Shaping a minibinder against a DUF1330 domain-containing protein

How does a small protein hold on to a surface built largely from small side chains? Our site, on a DUF1330 domain-containing protein from Pseudomonadota, offers an alanine-rich helix, a short loop, and neighboring strands that mix nonpolar and polar groups. A binder has to fit this shape while making up for the water it displaces.

Here is the target: MTSYIVVESNVLDAAKLAQYSQLAAPTVAKFGGKFIAKGASQSLYGKQLYANKAVIEFGSEQQAMDWYNSEEYQALIELRNQAMDSQFQLVSAPSQY

And here is our starting design, a helical minibinder of 80 residues: SMMLRNELKRLLEEFKERAKTIEAFKYYVKKMREVIKAIIPSAPEKKTLEDLLAAFDYFASAGNSSLVAVAVEDTIEEAQ

Co-folded model of the target and the binder:
């Protein structure tokens, strides 16, 4: 079932963010992920804690988890945490009968 | 160095207010890039500023105005 990694972030270091993004993008693609939304978010209601949002679509929850837990992606997490303050959440599409 | 930093600050403010079309975006990116390149040779932390220029180029090629602005803000701070 289609699954989504929802990322919220605030930038801590622009140079490291660019480095992280360049290294991370091919790891997403390797596991079949696709960025379907990305950028600064506009608040419609509620408290906005993170200025930037991204949504990565995967063909299945397993593909999303395999990507996140991959050695390739896990190796980037230290750089990621220096580059941005972020949260990563998995949300799956509802099951179809 | 102070003059160039102040020029970059002014360009950044104009970019945030005026870069609403593809043409304006490219214009301000070009102008800010020229000033950043002029700052680098005299800066004490050349490597850091070169990394920020690379980040600026990456974000600009992606058309990401907010991240372009962040890269410029970090450059201004680093250039002292």
């Amino acid at each position: 079932m289609t699954s989504y990694i929802v990322v919220e972030s605030n930038v801590l270091d622009a140079a490291k963010l660019a480095q992280y993004s360049q290294l991370a993008a091919p790891t997403v693609a390797k596991f079949g992920g696709k960025f379907i939304a990305k950028g600064a978010s506009q608040s419609l209601y509620g408290k906005q804690l993170y200025a930037n949002k991204a949504v990565i679509e995967f063909g299945s929850e397993q593909q999303a988890m395999d990507w996140y837990n991959s050695e390739e992606y896990q190796a980037l997490i230290e750089l990621r945490n220096q580059a941005m303050d972020s949260q990563f959440q998995l949300v799956s599409a509802p099951s179809q009968y | 160095s102070m003059m160039l930093r102040n020029e970059l600050k002014r360009l950044l403010e104009e970019f945030k207010e005026r870069a609403k079309t593809i043409e304006a975006f490219k214009y301000y990116v070009k102008k800010m890039r020229e000033v950043i390149k002029a700052i680098i040779p005299s800066a004490p932390e050349k490597k850091t500023l070169e990394d920020l220029l690379a980040a600026f180029d990456y974000f600009a090629s992606a058309g990401n105005s907010s991240l372009v602005a962040v890269a410029v803000e970090d450059t201004i701070e680093e250039a002292q």

Every structure and binding outcome here is computed rather than measured. Mutations are always in the binder, and each mutant is built on and compared with the baseline, the best design so far.

1. We begin with aspartate 74 to glutamine, in the binder's fourth helix. The aspartate hydrogen-bonds to the backbone of target Ala14. This mutant is one to drop: it is predicted to bind far worse. No reliable bound structure emerges, so the contacts cannot tell us why.

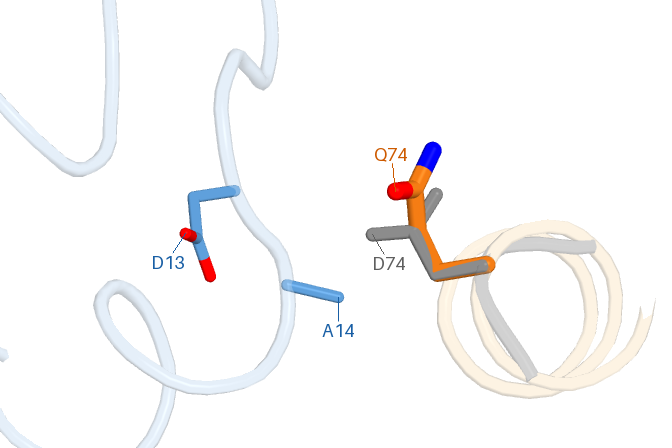
Aspartate 74 to glutamine, overlaid on the baseline pose near target Asp13 and Ala14, with the old side chain gray, the new one orange and target residues blue. Only one of the repeated predictions is pictured each time, with dashes for its possible hydrogen bonds; the text counts only contacts that most of the models share.

2. Now look at asparagine 64 to glutamate, at a loop position with no steady target contact. The predicted call is greatly enhanced binding, and this becomes the baseline. Glu64 forms a salt bridge with target Lys38, while binder Ser66 gains a hydrogen bond to target Asn52. The longer side chain probably helps by reaching the lysine and settling this region against the target's strands.

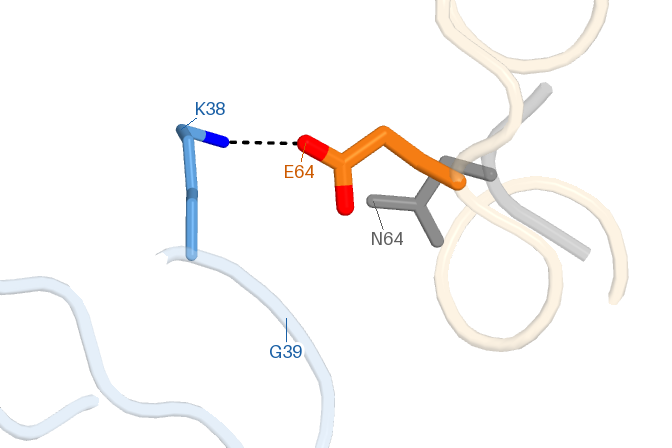
Asparagine 64 to glutamate, with target Lys38 and Gly39.

3. Next is leucine 52 to asparagine, in the third helix, where the leucine rests against target Ala15. Per the model, this probably impairs recognition severely, and we keep leucine. The complex cannot be placed with confidence. A polar amide may be a poor substitute for hydrocarbon beside an alanine methyl group.

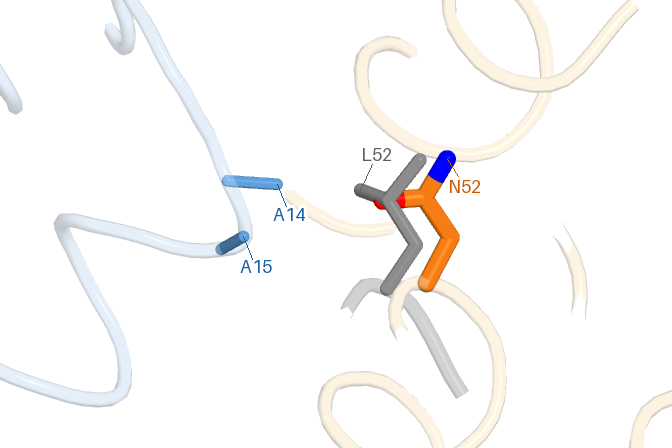
Leucine 52 to asparagine, overlaid on the baseline pose near target Ala14 and Ala15.

4. We return to aspartate 74 to glutamine, now with Glu64 present. The aspartate still bonds to the backbone of target Ala14. This mutant's predicted grip is tighter than before, and we carry it forward. Gln74 hydrogen-bonds to the backbones of target Leu12 and Ala14 and also packs against Ala14. Since the same mutation fared badly earlier, its extra reach may pay off only once the binder is anchored elsewhere.

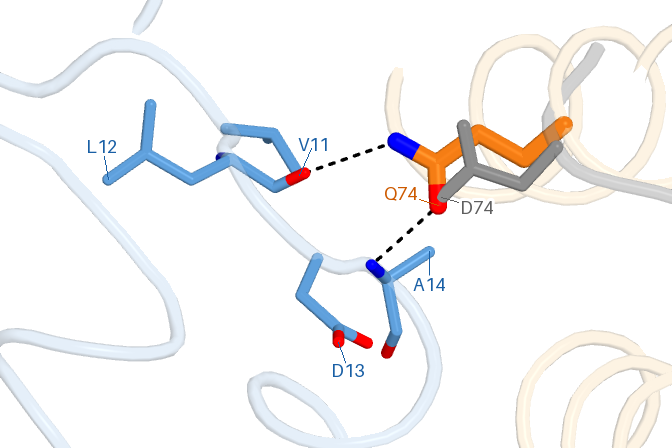
Aspartate 74 to glutamine, with target Val11, Leu12, Asp13 and Ala14.

5. Take tyrosine 58 to asparagine. This third-helix ring lies across target Ala18, Ser21 and Gln22. The mutant is a drop, with far worse predicted binding. Asn58 still meets Ala18 and Gln22 but loses Ser21, suggesting that a small amide covers too little of the target helix.

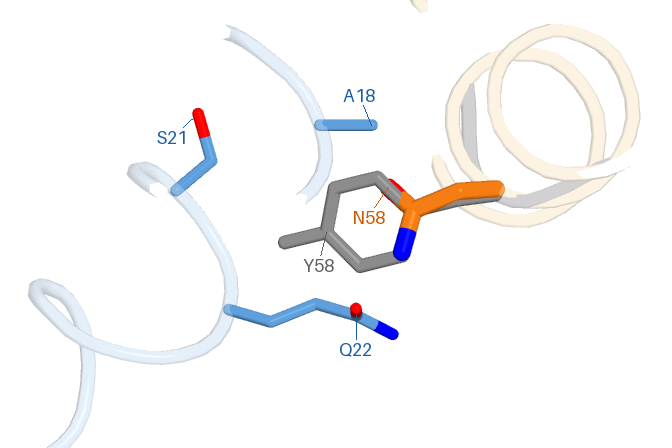
Tyrosine 58 to asparagine, with target Ala18, Ser21 and Gln22.

6. Here we combine arginine 5 to valine, glutamate 64 to phenylalanine and valine 70 to alanine. Arg5, in the first helix, has no steady target contact; Glu64 packs and pairs with target Lys38; and Val70, in the fourth helix, sits against target Val11. The prediction is sharply reduced binding, so the baseline stands. Phe64 and Ala70 keep those partners, but the salt bridge disappears. The lost charge or the smaller side chain at 70 could be responsible; we cannot separate the effects.

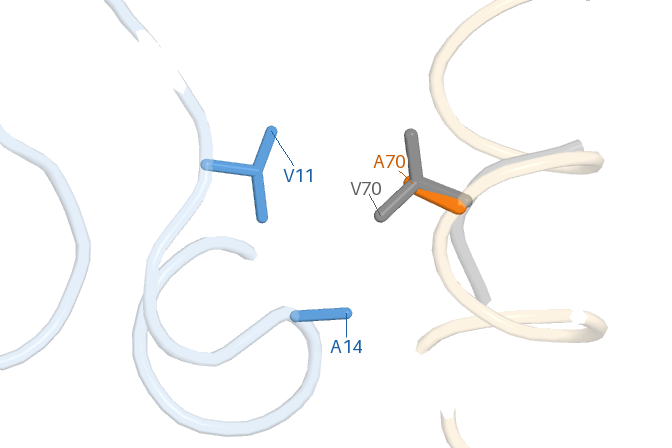
Valine 70 to alanine, with target Val11 and Ala14.

7. What about tyrosine 58 to phenylalanine, which removes the hydroxyl from the ring covering target Ala18, Ser21 and Gln22? Per the model, recognition probably stays about the same, and tyrosine remains. Phe58 touches the same residues, so the ring appears to matter more than its hydroxyl.

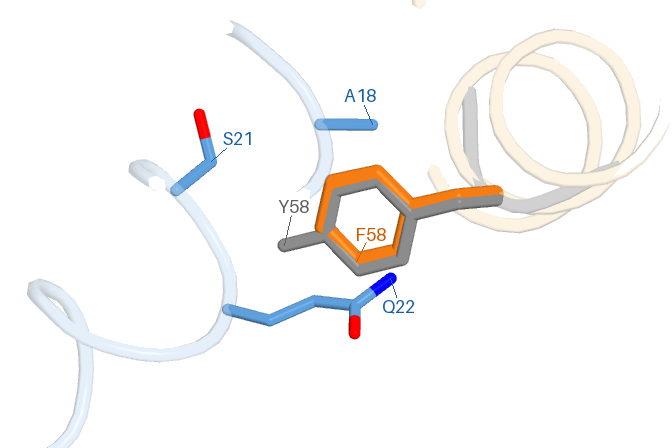
Tyrosine 58 to phenylalanine, with target Ala18, Ser21 and Gln22.

8. Next door, we have phenylalanine 59 to methionine. The phenylalanine nestles against target Ala14, Leu17 and Ala18. The modelled grip is far looser than before, and we keep the ring. There is no trustworthy pose to inspect, but a flexible chain, although nonpolar, may not replace a broad, rigid face.

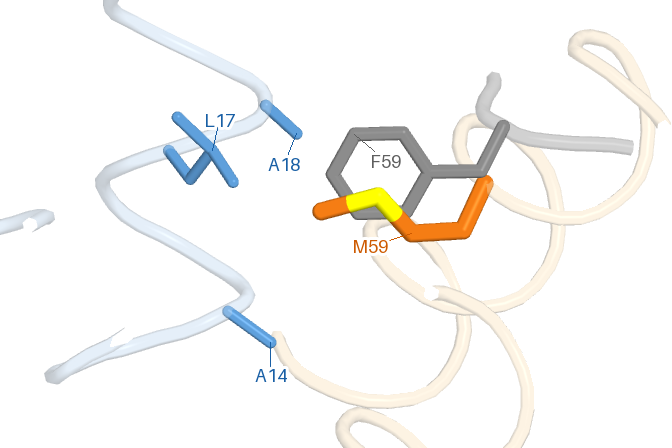
Phenylalanine 59 to methionine, with target Ala14, Leu17 and Ala18.

9. This mutant carries arginine 5 to valine, alanine 62 to glutamate and serine 65 to proline, in the first, third and fourth helices. None of the old residues contacts the target consistently. It is a keeper, predicted to bind better, and all three mutations enter the baseline. Glu62 just grazes target Lys38, while Val5 and Pro65 make no steady contact. Extra negative charge near the lysine might help, as might proline stiffening the start of its helix, but no single mutation can take the credit.

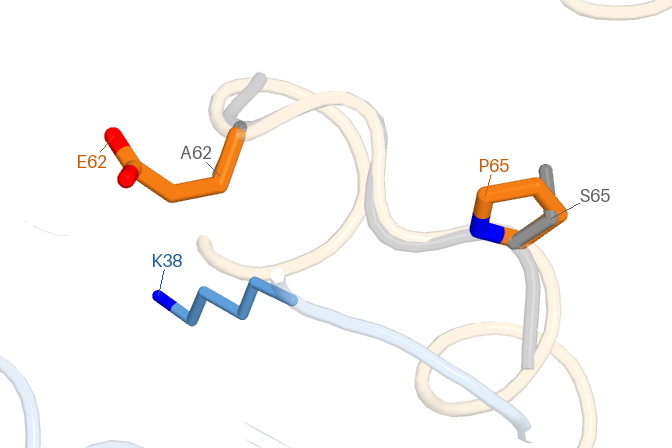
Alanine 62 to glutamate and serine 65 to proline, with target Lys38.

10. Consider alanine 71 to leucine, where the fourth helix lightly brushes target Ala14. The predicted call is greatly reduced binding, so alanine stays. Leu71 packs against Ala14, and binder Glu62 gains a salt bridge to target Lys38. However, binder Phe59, Ser66 and Val70 lose their respective contacts with target Ala14, Asn52 and Val11. The added bulk probably wedges the surfaces apart.

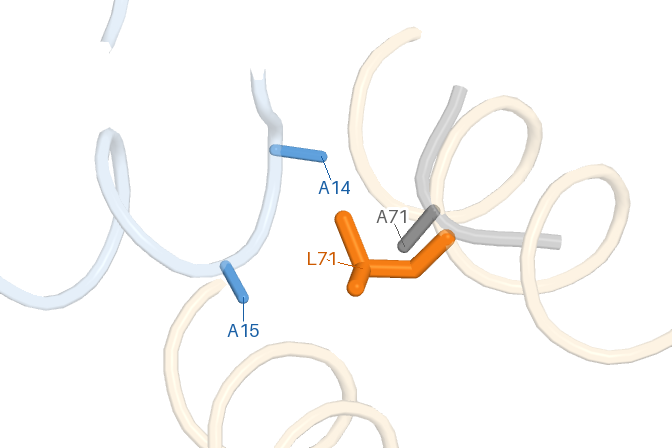
Alanine 71 to leucine, with target Ala14 and Ala15.

11. Now come isoleucine 22 to glutamate, glutamate 45 to aspartate and glutamate 64 to leucine. The first two sites, in the second helix and a loop, lack steady target contacts; Glu64 has its packing and salt bridge with target Lys38. The model suggests recognition is essentially intact, and the baseline is unchanged. Of the new residues, only Leu64 engages the target, lying against Lys38. The salt bridge thus seems dispensable here, perhaps because packing suffices with binder Glu62 nearby.

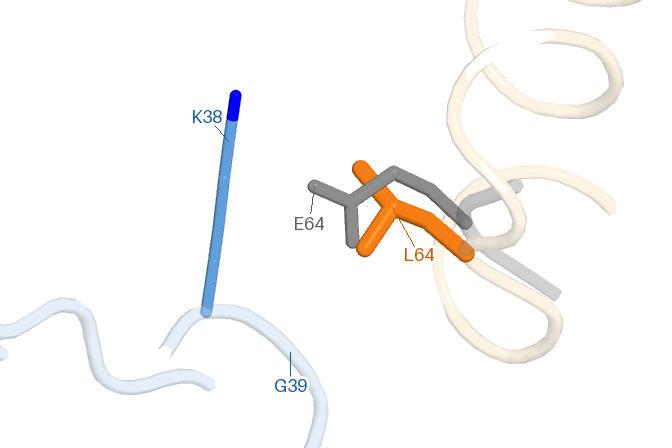
Glutamate 64 to leucine, with target Lys38 and Gly39.

12. We turn to leucine 52 to serine. In this baseline, the leucine only skims target Ala14 and Ala15. The predicted grip is looser than before, and leucine stays. Ser52 has no steady target contact. Such light contacts explain little, so the leucine may also support the binder's own fold.

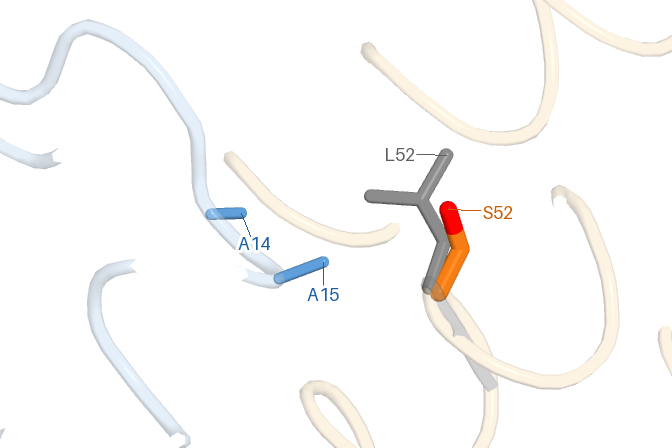
Leucine 52 to serine, with target Ala14 and Ala15.

13. Here are leucine 52 to valine, alanine 55 to leucine and leucine 67 to isoleucine together. On the third helix, Leu52 and Ala55 brush target Ala14 and Ala15, with Ala55 also grazing target Ala18. On the fourth, Leu67 presses against target Leu17. We drop this mutant, whose computed binding is far worse. It yields no dependable pose. Crowding at 55 or altered branching at 52 and 67 could spoil the fit, but the cause is unresolved.

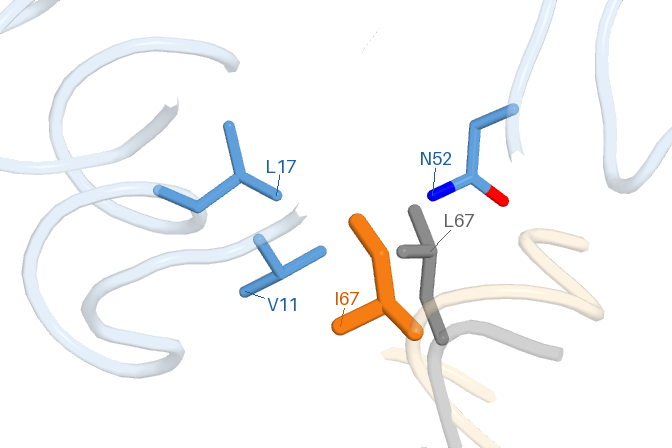
Leucine 67 to isoleucine, with target Val11, Leu17 and Asn52.

14. Look next at glutamate 64 to aspartate, valine 70 to isoleucine and glutamate 78 to lysine. Glu64 pairs with target Lys38, Val70 meets target Val11, and fourth-helix Glu78 has no steady target partner. The prediction is no real change in binding, so the baseline holds. Ile70 keeps its contact, Lys78 makes none, and Asp64 merely grazes target Gly39. Binder Ser66 loses its bond to target Asn52, but binder Glu62 takes over the salt bridge and Leu52 packs against target Ala15. These shifts may offset each other.

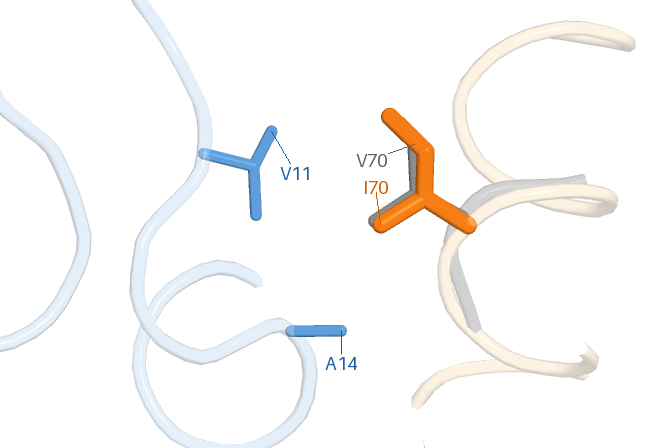
Valine 70 to isoleucine, with target Val11 and Ala14.

15. With phenylalanine 59 to arginine, we revisit the ring on target Ala14, Leu17 and Ala18. Per the model, recognition is probably much impaired, and phenylalanine stays. No convincing complex forms. Burying a charge here is likely costly, and the methionine result suggests that losing the ring's shape matters too.

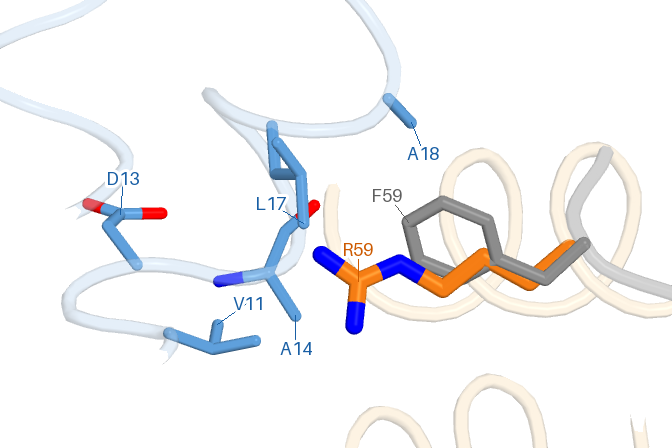
Phenylalanine 59 to arginine, overlaid on the baseline pose near target Ala14, Leu17 and Ala18.

16. Next, valine 70 to tyrosine changes the side chain facing target Val11. The expected grip is much looser than before, and we retain valine. Tyr70 hydrogen-bonds to the backbone of target Val11 and packs against Val11 and Ala14, while binder Glu62 gains a salt bridge to target Lys38. Yet binder Gln74 loses its bond to target Leu12 and its packing against Ala14. The large ring probably intrudes on the glutamine's space.

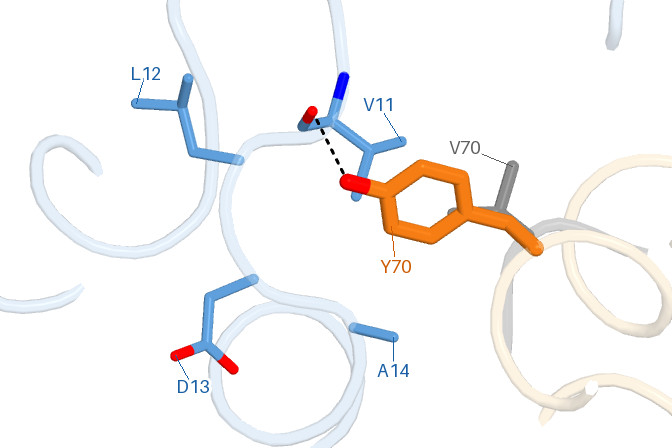
Valine 70 to tyrosine, with target Val11, Leu12, Asp13 and Ala14.

17. At that same contact with target Val11, valine 70 to threonine swaps a methyl for a hydroxyl. The mutant shows no predicted gain or loss to speak of, and valine remains. Thr70 still meets Val11, probably because its branched shape resembles valine's. Elsewhere, binder Leu52 gains packing against target Ala15, and binder Ser66 loses its bond to target Asn52.

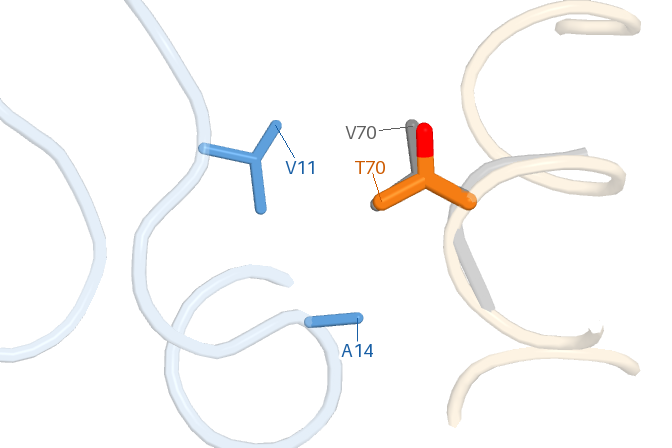
Valine 70 to threonine, with target Val11 and Ala14.

18. Consider leucine 52 to arginine, at the light contact with target Ala14 and Ala15. The predicted call is reduced binding, so leucine stays. Arg52 only brushes Ala15, and binder Gln74 no longer packs against target Ala14. Together with asparagine and serine, this suggests that polar side chains suit the position poorly, whatever their length.

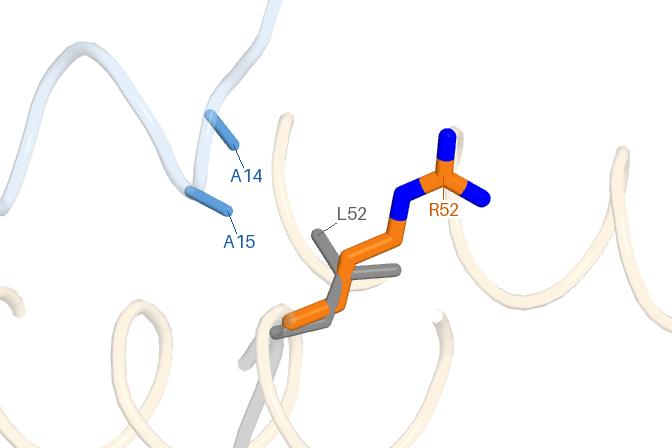
Leucine 52 to arginine, with target Ala14 and Ala15.

19. Now we combine tyrosine 58 to histidine, serine 66 to glutamine and valine 70 to methionine. Tyr58 covers target Ala18, Ser21 and Gln22; fourth-helix Ser66 bonds to target Asn52; and Val70 touches target Val11. Per the model, recognition probably suffers badly, and the baseline stands. His58 gains a hydrogen bond to Gln22 but loses Ser21. Gln66 keeps the Asn52 bond and adds packing against target Gly39 and Ala40, while Met70 retains Val11. Losing Ser21 echoes the Asn58 mutant, though we cannot assign blame to one mutation.

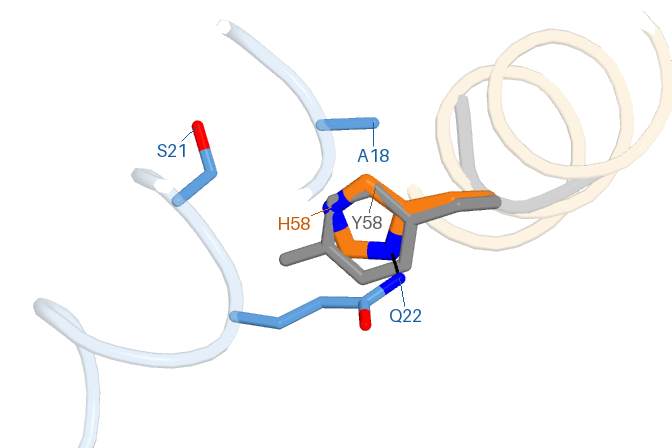
Tyrosine 58 to histidine, with target Ala18, Ser21 and Gln22.

The best design overall is mutant 9, predicted to bind far better than the start, with a confidently modelled interface. It carries arginine 5 to valine, alanine 62 to glutamate, asparagine 64 to glutamate, serine 65 to proline and aspartate 74 to glutamine.

Here is its sequence: SMMLVNELKRLLEEFKERAKTIEAFKYYVKKMREVIKAIIPSAPEKKTLEDLLAAFDYFASEGEPSLVAVAVEQTIEEAQ

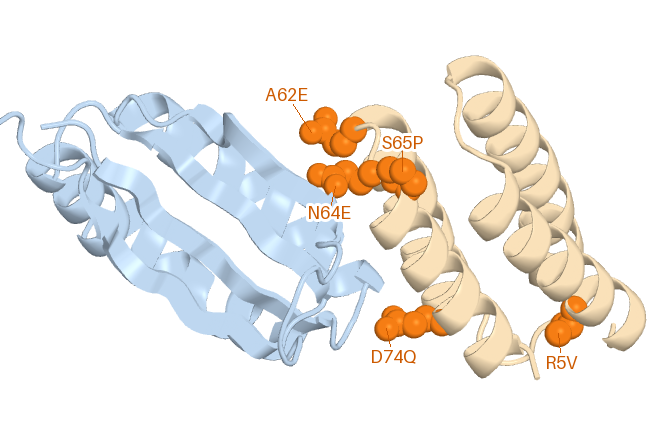
The whole final complex, with the target pale blue, the binder pale orange and the side chains that differ from the start as orange spheres.

So what does this target want? Against its helix, the predictions favor broad aromatic faces from the binder: tyrosine or phenylalanine at 58, and phenylalanine at 59. They also favor leucine over polar residues at 52, and a small alanine at 71. Binder Leu67 covers target Leu17, though it is never tested alone. Opposite target Val11, position 70 appears to suit a compact, branched side chain: valine, threonine or, in one combination, isoleucine.

Around that core, the predictions favor a residue at 64 that reaches target Lys38, with glutamate best supported; leucine and the shorter aspartate are tolerated in combinations that include binder Glu62. With Glu64 in place, they favor glutamine at 74 for bonding to the target backbone. The bond from binder Ser66 to target Asn52 seems more negotiable.

They disfavor small polar replacements at 58, a flexible or charged chain at 59, and bulk such as tyrosine at 70 or leucine at 71. On this surface, a larger side chain can gain contacts of its own and still lower predicted binding, apparently by displacing its neighbors.